# Antibody Fv variants against an AlpA family transcriptional regulator

Target, an AlpA family transcriptional regulator: MPRHLYGAGEIAARLGVSRQRARQIIDRPDFPEPYDRLGMGAVWLKRDVESWIAEHRPHLGEPDEE

Starting Fv, numbered sequentially along each chain: VH: EVQLVESGGGLVQPGGSLRLSCAASGYTFSLSASHWVRQAPGKGLEWIGGISLYKGTTIFSPKFKGRFTISADTSKNTAYLQMNSLRAEDTAVYYCARSYTFIFLDYWGQGTLVTVSS VL: DIQMTQSPSSLSASVGDRVTITCRASSSVGSYLAHWYQQKPGKAPKLLIYSTSNLESGVPSRFSGSRSGTDFTLTISSLQPEDFATYYCQQYDPSTMVLTFGQGTKVEIK

Computed backbone of the complex, before any changes:
């Protein structure tokens, strides 16, 4: 996965939740739109997911430096 | 290259209606949100609302709910702003903008002028 | 709803000056972040900073953002000729998904 993109699995890991719970979160009306759709599924910009976390889940803090 | 091109602006009488279009290119329109923001002459920015094409939801600023509606046609890569019962205070440049987050607006069109005068 | 008040409403500055613009939210509940846009005369706004302190791609490093309580600050460390513009802060309410802009700060040539 490119350093600036998240897939569903990366989102689940970042949120510290199961894949099932991550799917519920991804399906929320407020969760970011995917940047694109690849053969393996939807992908999101890391910027967009981290911005959503900052607004909706501030207790998770910022991601590791890259 | 990403482009957003607004059209449909012009002169309209009070009480009239107008539909603005925002033609999008250079990104996957159906996987994004489209927003409308207006700016009266010499004034600041006012967010009108946005439509999530991926989620199929629309959120409006409380100020504009009722007279304005937002829609999109993914087959034409175009978002629309329908404005009804127009008043002089609706005179503004109307911008469309893209968002993937609904949190901030990362690309903006050049705007289209709507003038409401008797 | 969240209201944003920018100060000053306008300022005059010279090339090379350090410029600071402040945006105050009416409530700290549910919003601890601000986003900043630059608008040059006759042009569309451009995203400058997102989530208080993150520079959008292509934005010069002389721009920075910070927060103290409900006050958000945009700083231009050394003003350049192309930085004369109007700057807007914006917040997002995560409970309603509503966006709100500040009234703007015009930065003019002294």
């Amino acid at each position: 996965m490119p350093r600036h993109l998240y897939g569903a699995g990366e989102i689940a890991a970042r949120l510290g939740v199961s894949r099932q719970r991550a799917r519920q979160i991804i399906d929320r009306p407020d969760f970011p739109e995917p940047y694109d759709r690849l053969g393996m599924g939807a992908v999101w910009l890391k910027r967009d997911v981290e911005s959503w976390i900052a607004e909706h889940r501030p207790h998770l803090g910022e991601p590791d430096e890259e | 290259e990403v482009q957003l091109v607004e059209s449909g602006g012009g002169l309209v009488q009070p009480g009239g209606s107008l539909r603005l279009s925002c033609a999008a290119s250079g990104y996957t329109f159906s996987l994004s949100a489209s927003h409308w923001v207006r700016q009266a002459p010499g004034k600041g920015l006012e967010w009108i609302g946005g439509i999530s094409l991926y989620k199929g939801t629309t959120i409006f600023s409380p100020k504009f709910k009722g007279r304005f509606t937002i829609s999109a046609d993914t087959s034409k890569n175009t978002a629309y702003l329908q404005m009804n019962s127009l008043r002089a205070e609706d005179t503004a440049v109307y911008y469309c903008a893209r968002s993937y987050t609904f949190i901030f607006l990362d690309y903006w069109g050049q705007g289209t002028l709507v003038t409401v005068s008797s | 709803d969240i209201q944003m008040t920018q100060s000053p409403s306008s300022l005059s500055a010279s090339v090379g000056d350090r410029v600071t613009i402040t945006c105050r939210a009416s409530s700290s509940v549910g919003s601890y972040l601000a986003h900043w846009y630059q608008q040059k005369p006759g042009k569309a706004p451009k995203l400058l900073i997102y989530s208080t302190s993150n520079l959008e791609s292509g934005v010069p490093s002389r721009f920075s953002g910070s927060r103290s309580g409900t006050d958000f600050t945009l700083t231009i460390s050394s003003l350049q000729p192309e930085d004369f513009a109007t700057y807007y802060c914006q917040q997002y309410d995560p409970s309603t998904m509503v966006l709100t802009f500040g009234q703007g700060t015009k930065v003019e040539i002294k």

All structures and outcomes below were computed with a structural model, and remain plausible predictions that no measurement has verified.

## CDR-H3 and CDR-L3 along the target helix

The first variant combined VH F104Y with VL P94R and was predicted to improve binding, so it became the baseline. VH F104 had rested against target R47 and S51, whereas the tyrosine hydrogen-bonded to D48. VL R94 kept the proline's contact with target H56 and added a salt bridge to E55, although hydrogen bonds from VL H35 and Y92 were lost. Either new pairing with an acidic residue could have helped.

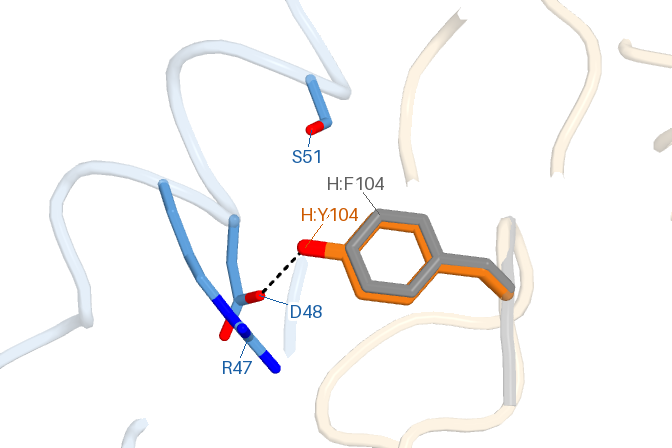
VH F104Y is shown with target R47, D48 and S51, with the old side chain gray, the new one orange and target residues blue. The close-ups each come from a single predicted structure, whose polar contacts are dashed; the description keeps to bonds found in a majority of the models.

Next came VH I103L with VH Y104F, which left predicted binding about the same and the baseline in place. The leucine still touched target S51 and E55 but no longer W52, and the phenylalanine traded the D48 hydrogen bond for contact with R47. That bond therefore seemed dispensable, at least alongside leucine.

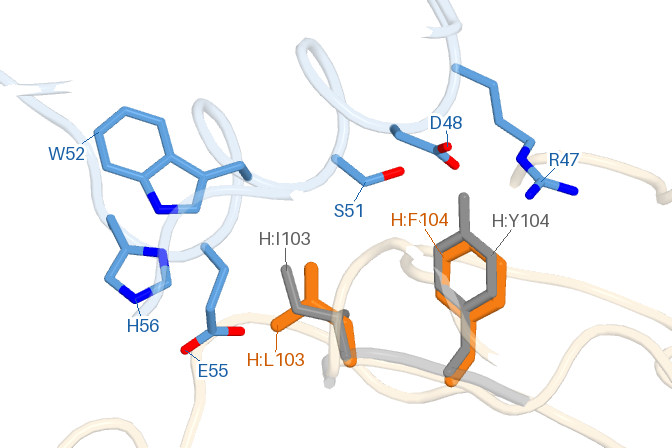
VH I103L and Y104F are shown with target R47, D48, S51, W52, E55 and H56.

## The target loop around E33 and the neighboring helix

VH T57I, VH F102H and VL N54S together were predicted to stabilize the complex, and all were carried forward. The isoleucine settled against target P29, which the threonine had only grazed. VH H102 hydrogen-bonded to target E33, where phenylalanine had found no lasting partner. VL position 54 had no steady contact before or after, making the VH mutations the likelier contributors, though neither was isolated.

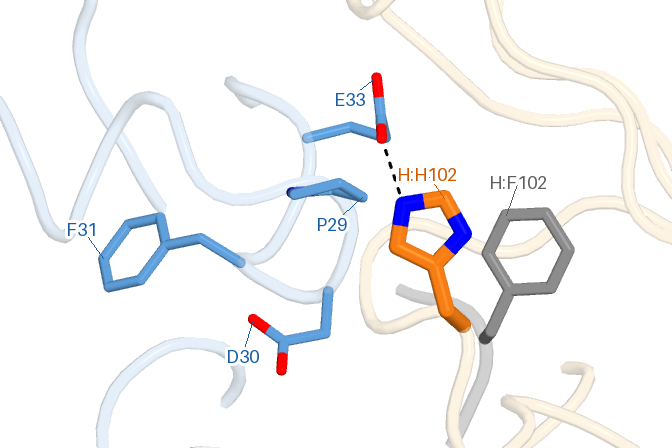
VH F102H is shown with target P29, D30, F31 and E33.

With VH S52D and VL E56R, the Fv was far less likely to bind, by the model. VH S52 had hydrogen-bonded to target E33, and VL E56 had formed a salt bridge with target R47. The variant adopted a different pose, pairing VH D52 with target R47 and VL R56 with target E62. In the old pose each mutation would have brought like charges together, which may have driven the shift.

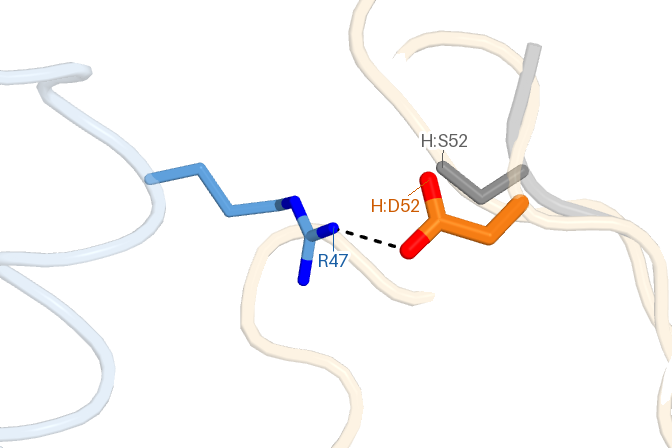
VH S52D is shown with target R47, with the earlier binder laid onto the variant's pose.

Pairing VH I103P with VL Y32S was predicted to impair binding severely. Both original residues had touched target E55, with VL Y32 also bonding to it through the backbone and lying against target R57. The model could not place this variant reliably, so no new contacts explained the result. Proline may have distorted CDR-H3, and serine offered much less surface than tyrosine.

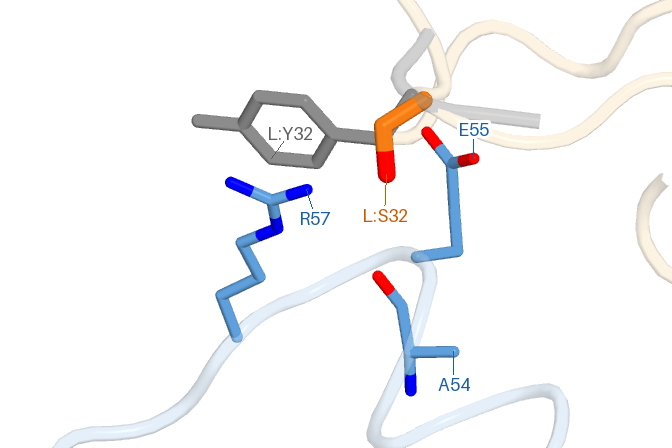
VL Y32S is shown with target A54, E55 and R57, with the variant laid onto the earlier design's pose.

A variant carrying VH H102F, VH Y104F and VL R94V was predicted to destabilize the complex greatly. VH F102 lost hold of target E33, and VH F104 touched target R47 and S51 without the tyrosine's hydrogen bond to S51. VL V94 stayed against target E55 and H56 but could not form the salt bridge, and VL Y32 lost its contacts too. Since VH Y104F had been tolerated earlier, the other two mutations were the stronger suspects.

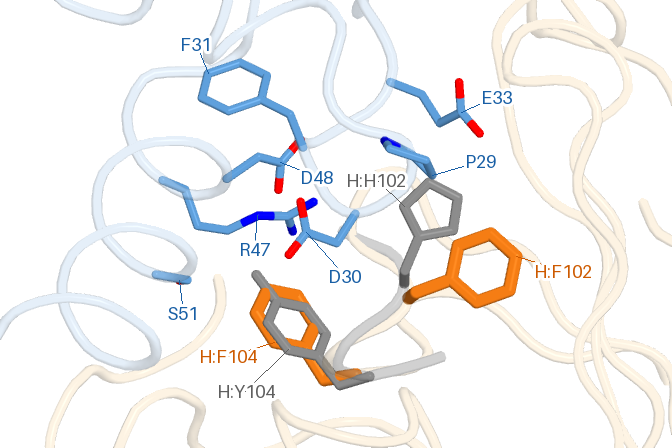
VH Y104F and H102F are shown with target P29, D30, F31, E33, R47, D48 and S51.

VH A33I with VL V98T made the Fv more likely to bind, by the model, and this became the baseline. The larger isoleucine lay against target E33, which alanine had scarcely reached, while VL position 98 remained without a steady contact. VH Y54 also met target E33, and VH H102 moved from it to target D30 and the backbone of P29. Closer packing around E33 was a plausible source of the gain.

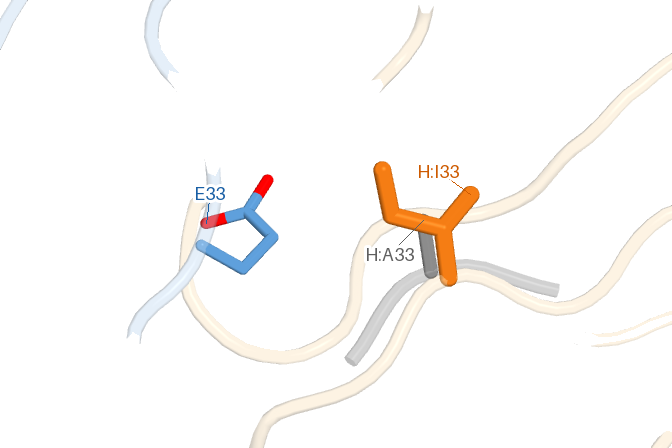
VH A33I is shown with target E33.

The combination of VH S52F and VL Y92F was predicted to impair binding. VH F52 touched target E33 without the serine's hydrogen bond, while VL position 92 stayed against target E55. The backbone of VH residues 53 to 55 now bonded to E33, but VH K55 lost its bonds to the target backbone at I26 and R28, as did VH H102 at P29. The bulky ring at VH 52 may have shifted CDR-H2.

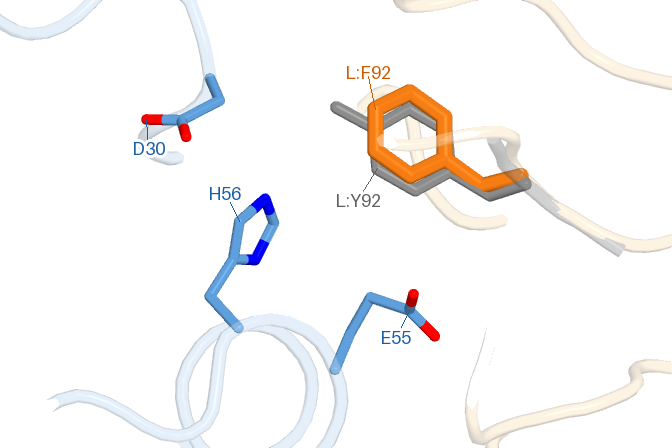
VL Y92F is shown with target D30, E55 and H56.

## CDR-H3 beside the target strand

VH L31Y and VH Y100I were together predicted to destabilize the complex by a wide margin. VH Y31 kept the leucine's contact with target D36 and added P34. VH I100 preserved the backbone hydrogen bond to target E33, but its side chain left Y35 for E33 and D48. Further away, VH I57 lost target P29 and VH I103 lost S51 and W52, suggesting a disturbed fit across the interface.

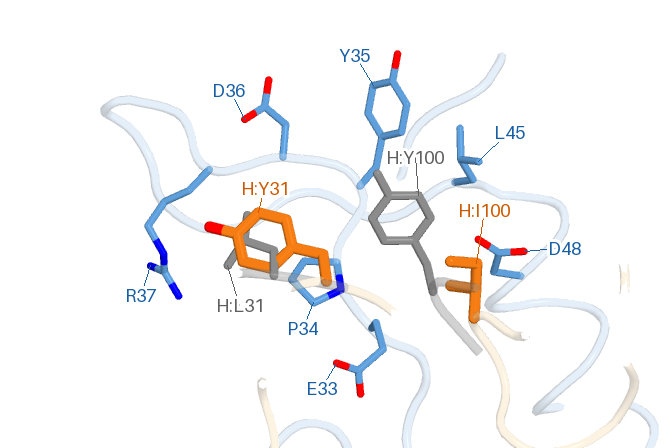
VH Y100I and L31Y are shown with target E33 through R37, L45 and D48.

Introducing VH Y100V, VH Y104Q and VL Y92H made binding far less likely, by the model. In the baseline, VH Y100 had lain against target Y35, VH Y104 had engaged D48 and S51, and VL Y92 had touched E55. No dependable pose emerged for the variant. Removing so much aromatic surface at once was a possible cause.

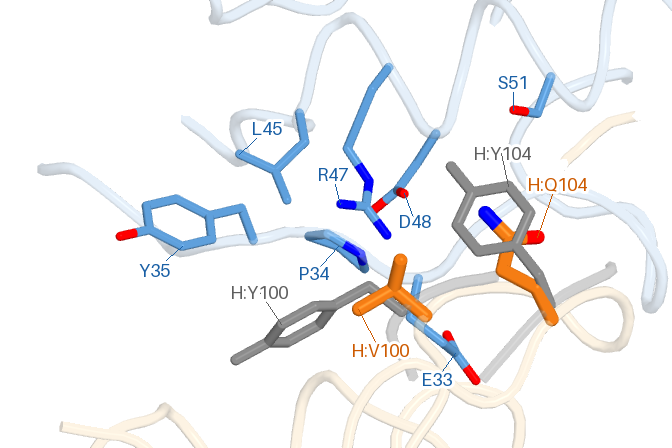
VH Y100V and Y104Q are shown with target E33, P34, Y35, L45, R47, D48 and S51.

For VH S52Y, Y100L and Y104F, the prediction was a large impairment of binding. VH Y52 only brushed target P29 and E33, giving up the serine's hydrogen bond, and VH F104 left target D48 and S51 for R47. VH L100 kept both the backbone bond and the contact with target Y35, and added L45. Elsewhere, VH H102 lost its bond to target P29, and VH R98 approached the like-charged target R47. Contact with Y35 was evidently not enough to preserve the fit.

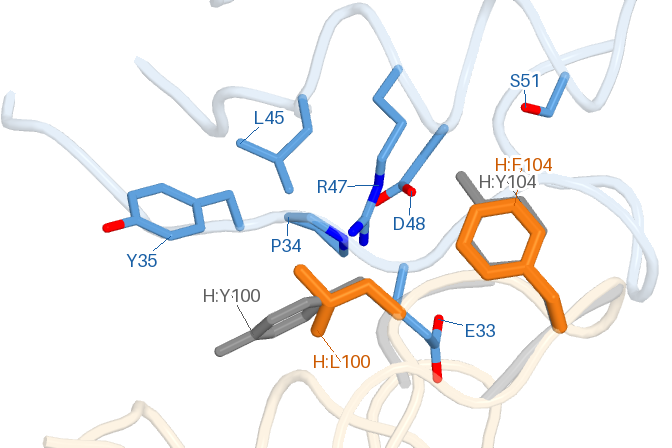
VH Y100L and Y104F are shown with target E33, P34, Y35, L45, R47, D48 and S51.

## Contacts around target P29 and R47

VH K55R with VL Y50K was predicted to destabilize the complex. The arginine retained the lysine's bonds to the target backbone, added one at P32 and formed a salt bridge with E33, although VH I57 lost target P29. VL K50 touched target R47 as the tyrosine had, but placed a positive charge beside it. That repulsion may have outweighed any benefit from the arginine.

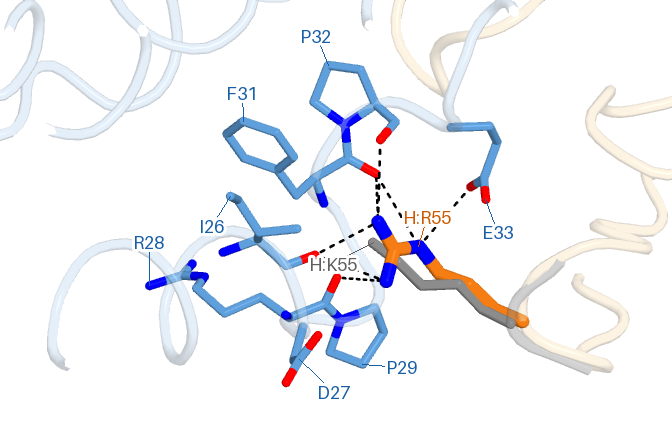
VH K55R is shown with target I26 through P29 and F31 through E33.

The variant with VH H102K and VL M97R was much less likely to bind, by the model. The lysine kept the histidine's contacts with target P29 and D30 and gained a salt bridge to E33. Methionine had covered P29 and D30, but VL R97 hardly reached P29, and VL Y92 came away from target E55. Lost packing, or the cost of crowding positive charges near one loop, could explain the result.

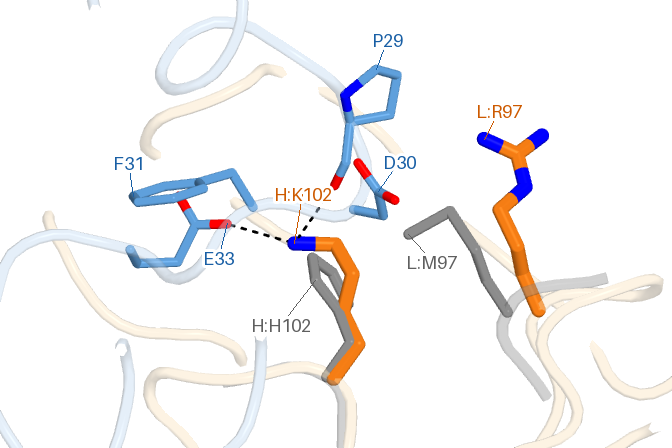
VH H102K and VL M97R are shown with target P29, D30, F31 and E33.

## CDR-H3 across the helix and strand

VH I103L and Y104F were tried again on the current baseline, with essentially no change in predicted binding, and were not kept. As before, the leucine lost target W52, and the phenylalanine exchanged the D48 hydrogen bond for contact with R47. This face of the helix appeared to accept similar hydrophobic side chains.

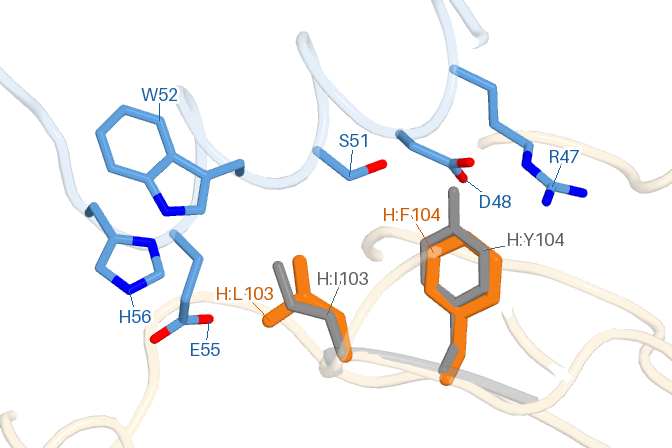
VH I103L and Y104F are shown beside target R47, D48, S51, W52, E55 and H56.

With VH I57A, VH Y100H and VL M97L, the complex was predicted to be about as stable as the baseline, which was retained. The alanine lost contact with target P29, while VL L97 covered P29 and D30 as methionine had. VH H100 kept the backbone bond to target E33 and the contact with Y35, and added a hydrogen bond to the P34 backbone. Such gains, including a bond from VH T28 to target D36, may have offset the lost packing.

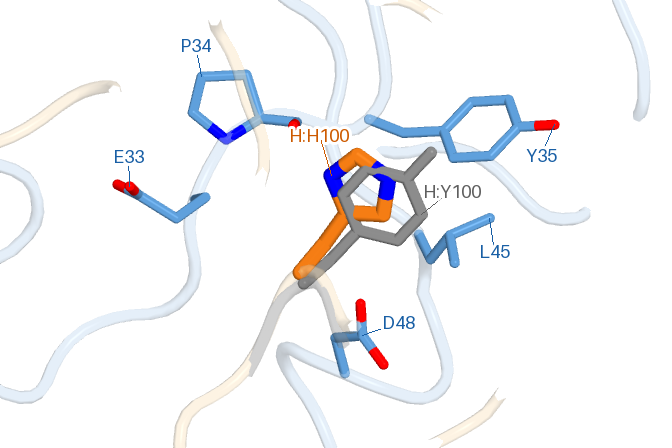
VH Y100H is shown with target E33, P34, Y35, L45 and D48.

## The interface as a whole

The best design carried VH A33I, T57I, F102H and F104Y with VL N54S, P94R and V98T. By the model, it was far more likely to bind than the starting Fv, and its interface was predicted with confidence.

Final Fv: VH: EVQLVESGGGLVQPGGSLRLSCAASGYTFSLSISHWVRQAPGKGLEWIGGISLYKGITIFSPKFKGRFTISADTSKNTAYLQMNSLRAEDTAVYYCARSYTHIYLDYWGQGTLVTVSS VL: DIQMTQSPSSLSASVGDRVTITCRASSSVGSYLAHWYQQKPGKAPKLLIYSTSSLESGVPSRFSGSRSGTDFTLTISSLQPEDFATYYCQQYDRSTMTLTFGQGTKVEIK

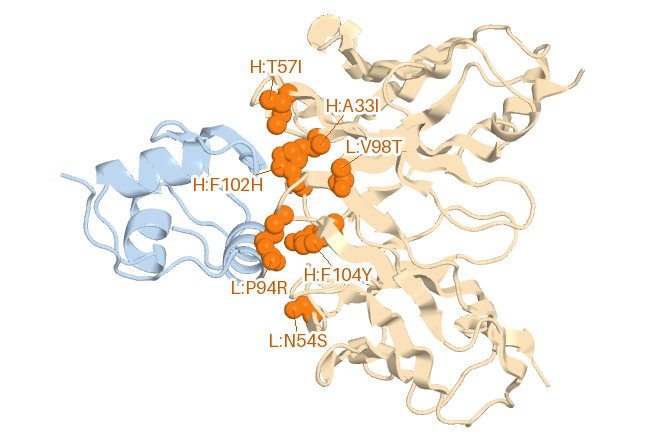
The final complex is shown with the target pale blue, the binder pale orange and the side chains that differ from the start as orange spheres.

Along the target loop around P29 and E33, the predictions favored hydrogen-bond donors surrounded by nonpolar packing. These were a small serine at VH 52 for E33, VH K55 and H102 for the target backbone, isoleucine at VH 33 and, less strictly, at VH 57, and methionine or leucine at VL 97. Beside target Y35, they favored an aromatic ring at VH 100, either tyrosine or histidine. Along the helix, they favored hydrophobic residues at VH 103 and 104 flanked by complementary charges: VH D106 and VL E56 for target R47, and VL R94, supported by VL Y32, for target E55.

The predictions disfavored variants with positive charge near target R47, an acidic or bulky residue at VH 52, an aliphatic residue at VH 100, proline at VH 103 together with serine at VL 32, or added positive charges at VH 102 and VL 97. Every variant combined mutations, so these preferences for single positions remain inferences. Across the series, a new salt bridge was no guarantee of better predicted binding when packing or charge pairing suffered elsewhere.